# Substitutions in a minibinder against a Vagococcus DUF960 protein

A tryptophan on one of the target's helices marked this site, flanked by exposed valines and two strand edges. The target was a DUF960 family protein from Vagococcus, and its partner an 83-residue minibinder.

Target sequence: MFKNQDKRFITKGIDMRIPKEIQVVCWQLVDNLVKEKEVEVDYLQIFEFEKHQEEKLLITHRQEEPEYQKTYELKLEESIVNFDVSKLWLIDDGENQTMLLPTEY

Starting binder: QERYPVNYLVSEADLRPFLKLFIENSLEAERNRGAEIFSIAFSADLLRNIVRQMSVGLPAGVVQEMFREIDEKDVEMKALAAQ

Co-folded model of the target and the binder:
Amino acid sequence: MFKNQDKRFITKGIDMRIPKEIQVVCWQLVDNLVKEKEVEVDYLQIFEFEKHQEEKLLITHRQEEPEYQKTYELKLEESIVNFDVSKLWLIDDGENQTMLLPTEY
Amino acid sequence: QERYPVNYLVSEADLRPFLKLFIENSLEAERNRGAEIFSIAFSADLLRNIVRQMSVGLPAGVVQEMFREIDEKDVEMKALAAQ
Repeated sequence: MFKNQDKRFITKGIDMRIPKEIQVVCWQLVDNLVKEKEVEVDYLQIFEFEKHQEEKLLITHRQEEPEYQKTYELKLEESIVNFDVSKLWLIDDGENQTMLLPTEY
Repeated sequence: QERYPVNYLVSEADLRPFLKLFIENSLEAERNRGAEIFSIAFSADLLRNIVRQMSVGLPAGVVQEMFREIDEKDVEMKALAAQ
């Protein structure tokens, strides 16, 4: 899962609402999971966001099967962490890898 | 569902603050190893990968300067990890 980085796509909702910095971080966290092989990588990767103080963003990276969850704190400029989306998905459908909002599924 | 290939090309002026913040987050993560909530830690390799993804089309000299900054901070990150 998530091995072919040349087949990565985003939806319009992601492009309009998620800062590129956050998109890159999410892809890199999945790439790190694939590289480290801490768990079998699921086709659905879930990222949840919570504003934690003015300049801090909590990012929870999780998958359902096998169960995996880590929560990270990221310090960025307030303008970057002040986006209005709380959740995104990365889905590998066997051919393409897509970042999308749950409402776009 | 319409999908767009990822494109993280940014100007040098935008990329330099991103790199600085990612380095700062990585140093903080090393200071706080063992905490329940981690700062995001980017190894030097991951930082280089971020720069490569975001610097497509920038002059090679600019990119090499950014790699040098990562290398200099990697020494500090490794010293923190050894404590």

All structures and binding effects described here came from a prediction model, with no bench measurement behind them. Each candidate carried one substitution and was compared with the template, meaning the best design up to that point.

## F38->G

F38->G, in a binder loop, left predicted affinity about the same. Both residues made a backbone hydrogen bond with target E73, an interaction that needs no side chain.

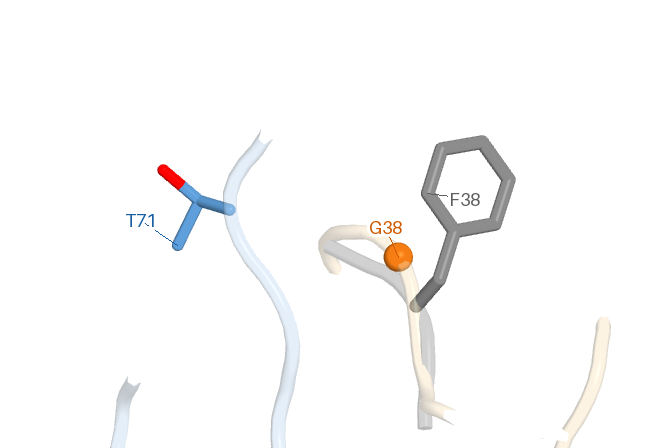
F38->G near target T71, with the old side chain gray, the new one orange and target residues blue. Here and below, any dashes link polar atoms that lie close in one sampled model; only those that persist from model to model count as bonds in the text.

## N7->D

The calculation was indifferent to N7->D in the binder's N-terminal loop. Asparagine had a backbone hydrogen bond to target K20. Aspartate only grazed that lysine, forming no salt bridge despite its complementary charge.

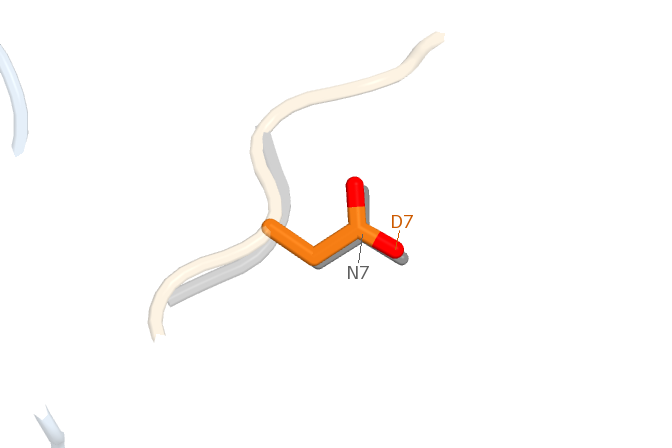
N7->D, with no target residue near enough to draw.

## M54->Y

M54->Y, in binder helix 2, tied with the template. Tyrosine packed against target V24, which methionine had only brushed. Losses elsewhere, including the salt bridge from binder R3 to target D93, may have offset that gain.

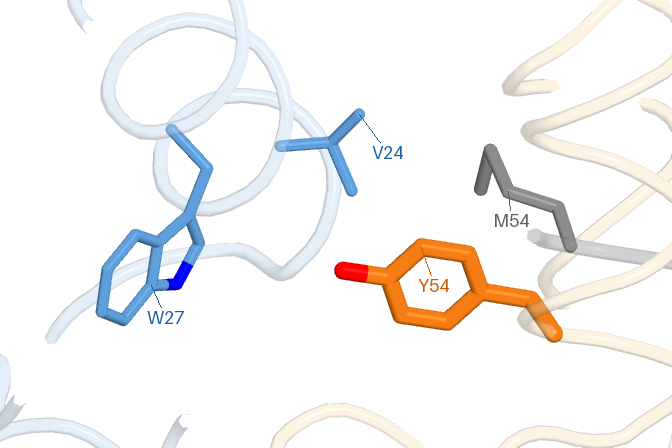
M54->Y beside target V24 and W27.

## L46->D

L46->D, also in helix 2, was expected to enhance affinity and became the template. Leucine had hardly reached target Q28 and N32. Aspartate hydrogen-bonded to both and formed a salt bridge with target K35. This polar stretch of helix probably suited a carboxylate better than a hydrocarbon.

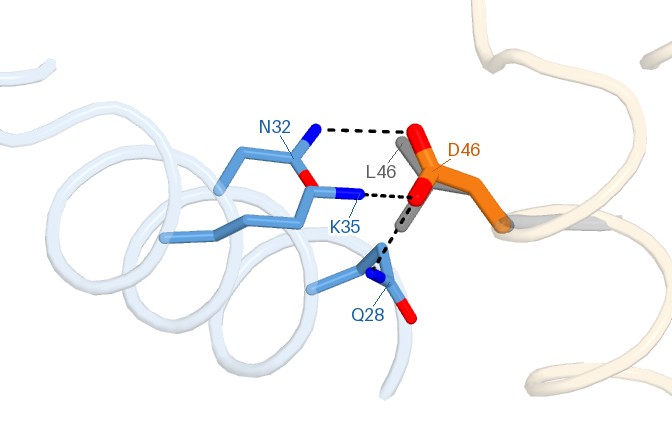
L46->D with target Q28, N32 and K35.

## P5->D

The calculation strongly disfavored P5->D in the N-terminal loop. Proline had rested against target F9, whereas the candidate could not be placed reliably on the target. Proline may have supplied both a nonpolar surface and a useful backbone restraint.

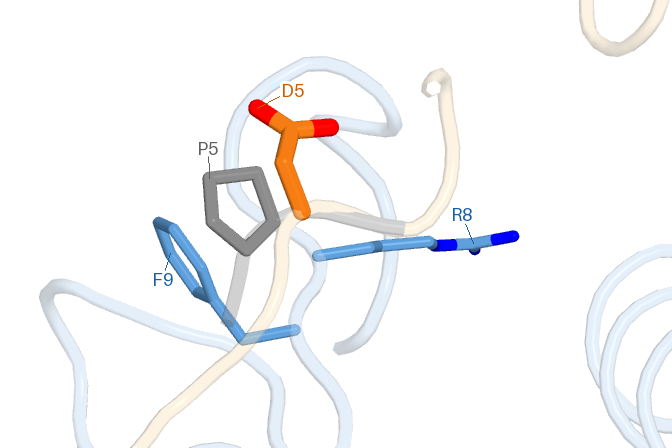
P5->D near target R8 and F9.

## Y8->Q

Y8->Q, in the same loop, was far inferior by the score. Tyrosine had nestled among target K20, Q23, V24 and W27, hydrogen-bonding to Q23 and W27. Glutamine held no stable contact, suggesting that a polar tip could not replace the ring's packing.

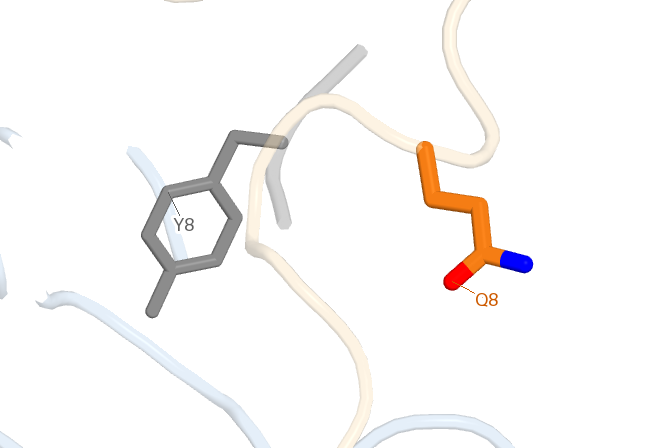
Y8->Q, with the old binder overlaid on the new pose and no target residue close enough to draw.

## D14->R

D14->R, in helix 1, was favored by the calculation and carried forward. Aspartate had no consistent partner, while arginine lay against target E21 and formed a salt bridge with it. Reversing the charge near that glutamate plausibly helped.

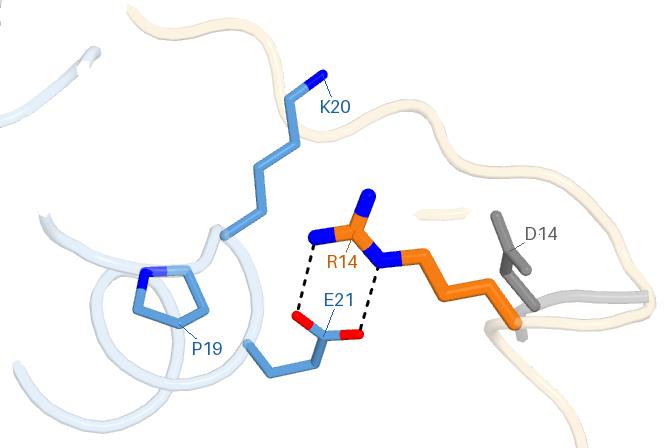
D14->R beside target P19, K20 and E21.

## V10->A

A large reduction in affinity was expected from V10->A. In this template, the loop valine touched target K20. Alanine lost that contact, and binder Y8 lost its hold on target W27, so valine may have helped position the neighboring loop.

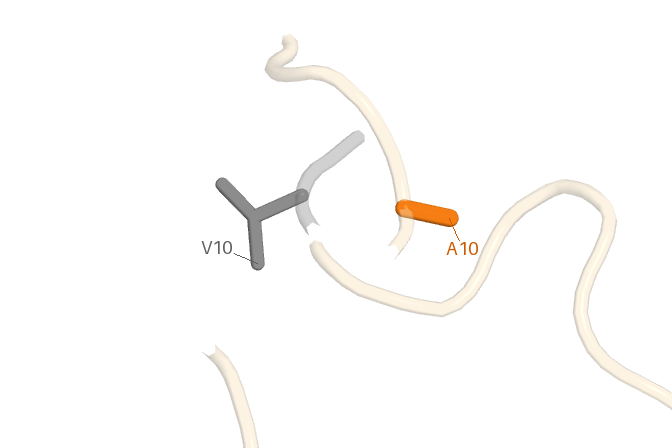
V10->A, with the old binder superimposed on the new pose and no target residue within drawing range.

## R14->S

R14->S was inferior by the score. Serine gave up the packing and salt bridge with target E21 and found no replacement. That loss, or serine's poor helix-forming tendency, could have contributed.

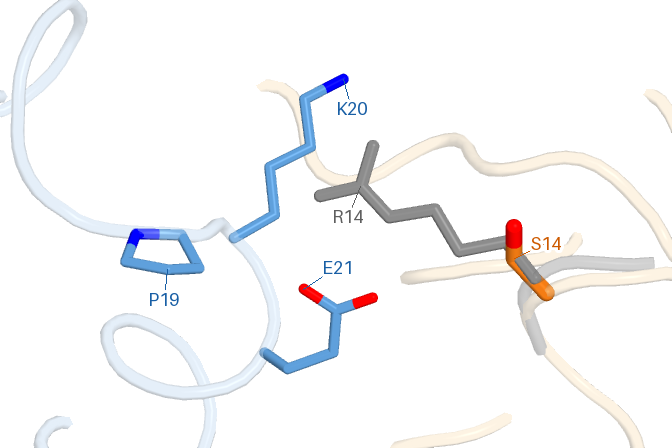
R14->S near target P19, K20 and E21.

## Y4->F

Predicted affinity hardly moved with Y4->F. Phenylalanine kept the loop's backbone hydrogen bond with target I10 and its packing against T11 and K12, though not against I10. The hydroxyl appeared dispensable.

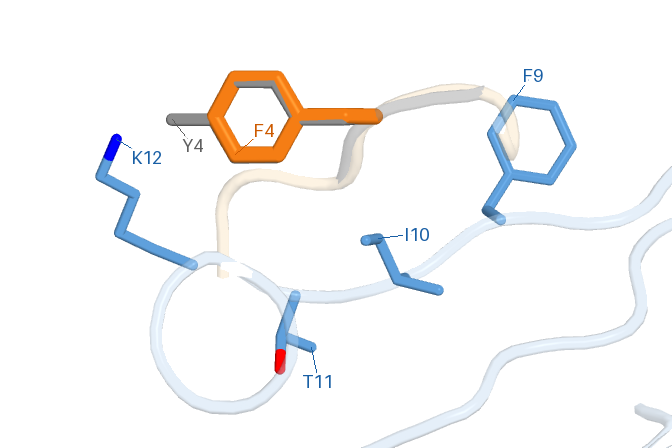
Y4->F alongside target F9, I10, T11 and K12.

## R3->S

R3->S, near the N-terminus, was neither favored nor disfavored. Arginine had contacted target F9, N96 and T98 and formed a salt bridge with D93, while serine merely skimmed the surface. The contacts did not explain why so much could be lost so cheaply.

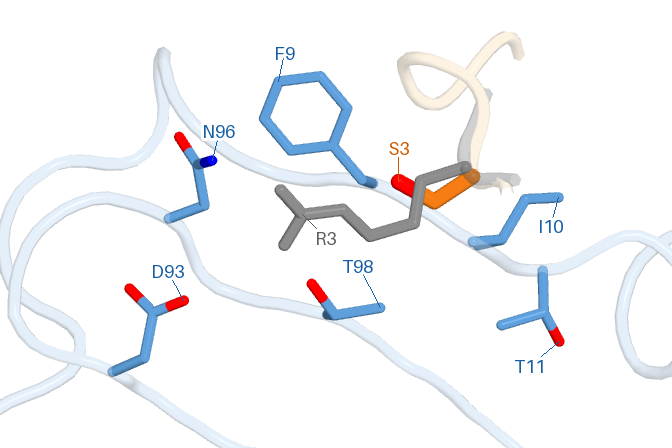
R3->S among target F9, I10, T11, D93, N96 and T98.

## M54->Q

M54->Q was expected to reduce affinity sharply. Methionine by now packed against target E21 and V24, and glutamine retained only V24. Binder Y8 also lost its hydrogen bond to target Q23. Since tyrosine had been tolerated earlier, this position probably needed a sizeable nonpolar surface.

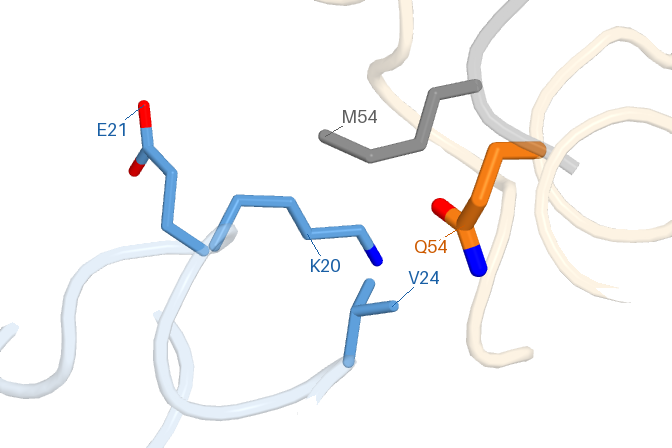
M54->Q with target K20, E21 and V24.

## N25->I

The calculation disfavored N25->I in helix 1. Asparagine had hydrogen-bonded to the backbone of target K75, which an isoleucine side chain cannot do. New packing against target L74 apparently failed to compensate, and binder R3, N7 and Y8 also lost polar contacts.

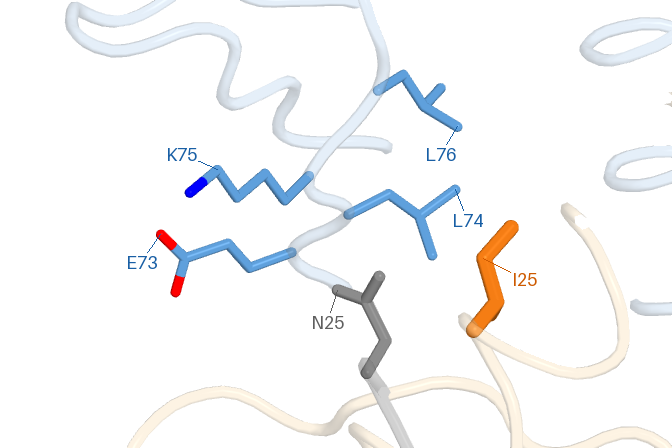
N25->I beside target E73, L74, K75 and L76.

## F22->L

F22->L, in helix 1, was far superior by the score and became the template. Phenylalanine had pressed against target V25 and L74, whereas leucine only brushed these and L76. The contacts alone did not explain the gain, though a smaller hydrophobic residue may have let the helix settle more comfortably.

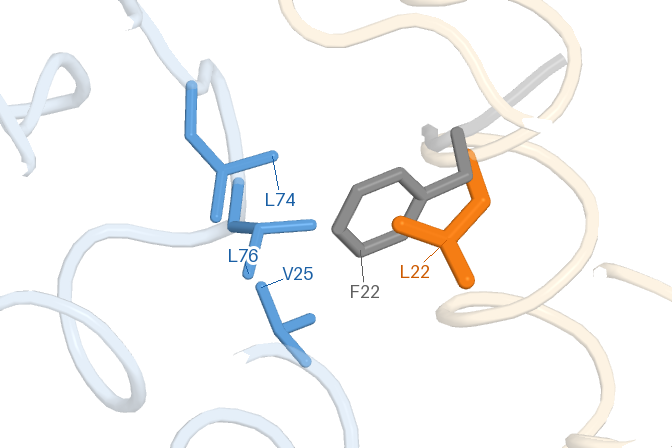
F22->L facing target V25, L74 and L76.

## I40->M

The loop substitution I40->M came out level with the template. Methionine kept the backbone hydrogen bond with target E73 and packing against Y72 and L74, while trading target L29 for V25 and I59. Either nonpolar shape seemed to fit.

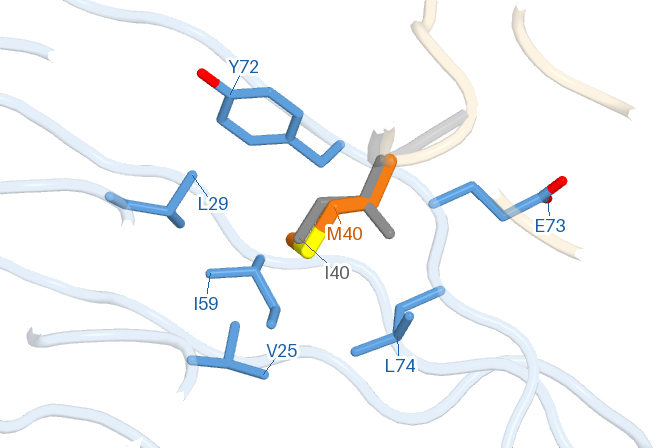
I40->M among target V25, L29, I59, Y72, E73 and L74.

## R14->A

Little change in affinity was expected from R14->A, so arginine stayed. Like serine on an earlier template, alanine lost the salt bridge to target E21. The bridge alone therefore could not explain this position, and alanine's greater preference for helices may have set it apart from serine and aspartate.

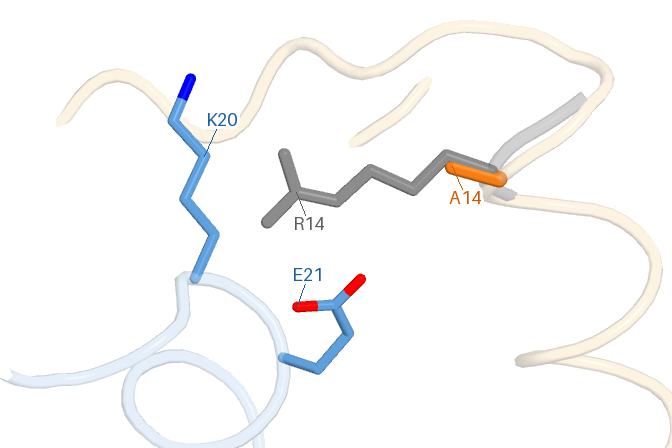
R14->A near target K20 and E21.

## Y8->E

Y8->E was expected to reduce affinity. Glutamate kept none of tyrosine's contacts around target W27 and made no lasting pair with K20. As with glutamine, the missing ring was the likely cause.

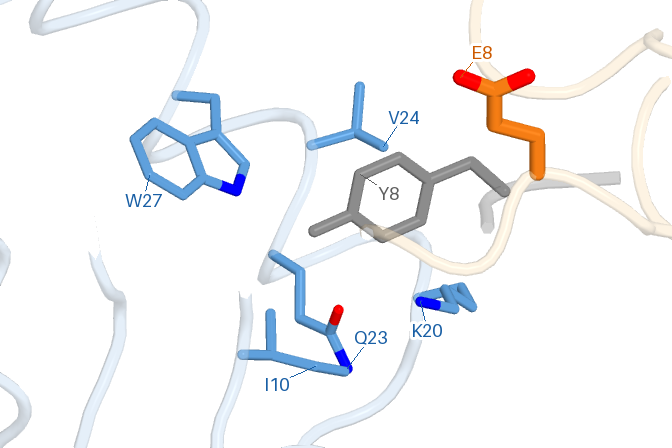
Y8->E with target I10, K20, Q23, V24 and W27.

## E2->W

E2->W, near the start of the chain, was equivalent by the score. Glutamate had only skirted target I10, T11 and K12, while tryptophan lay against T11 and T98. Extra packing at this possibly mobile end seemed to add little.

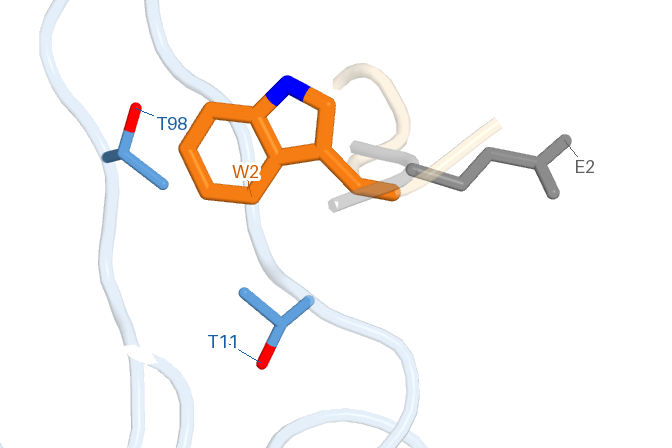
E2->W beside target T11 and T98.

## F38->P

The calculation favored F38->P, and it was kept. The backbone hydrogen bond with target E73 persisted, and binder I37 gained contact with target Y72. Glycine had been neutral in the starting design, so removing the ring was probably not enough. Proline may have held the loop in a shape suited to the strand edge.

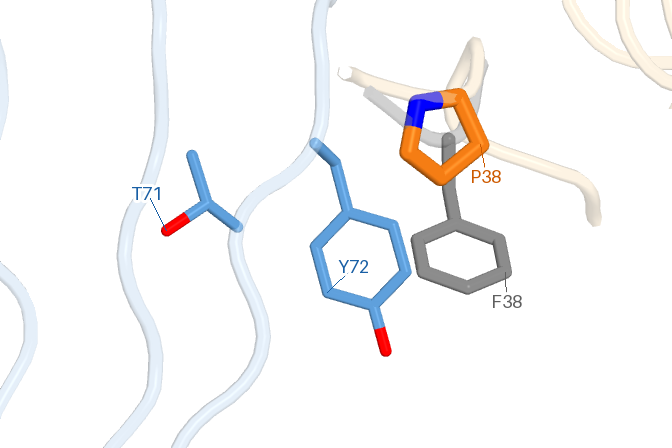
F38->P near target T71 and Y72.

## D14->R/F22->L/F38->P/L46->D

The best design combined these substitutions. It was far superior to the start by the score, and its interface was predicted with confidence.

Final binder: QERYPVNYLVSEARLRPFLKLLIENSLEAERNRGAEIPSIAFSADDLRNIVRQMSVGLPAGVVQEMFREIDEKDVEMKALAAQ

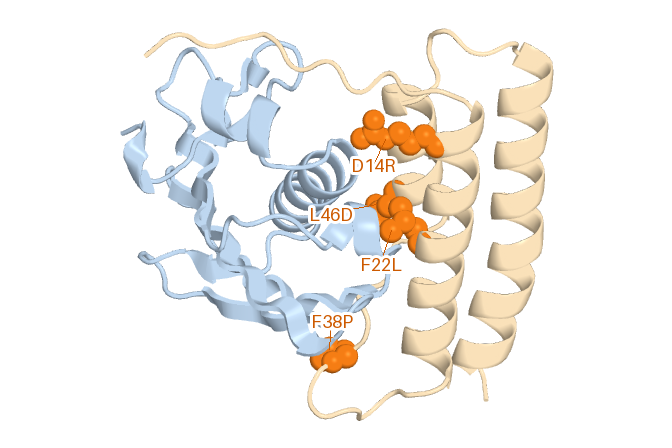
The whole complex, with the target pale blue, the binder pale orange and side chains that differ from the start as orange spheres.

## What this target wanted from a binder

The predictions favored an N-terminal loop with tyrosine at binder position 8 against target W27, supported by proline at 5 and valine at 10. Side chains at 2, 3, 4 and 7 tolerated the replacements tried. Along target E73, the preference was for backbone pairing, with proline at binder position 38 and isoleucine or methionine at 40.

On the binder's helices, the predictions favored leucine over phenylalanine at 22, a hydrogen-bonding asparagine at 25, and aspartate at 46 facing target Q28, N32 and K35. Binder position 14 accepted arginine or alanine, and 54 accepted methionine or tyrosine.

By the same calculations, the changes to avoid were aspartate at 5, glutamine or glutamate at 8, alanine at 10, aspartate or serine at 14, isoleucine at 25 and glutamine at 54.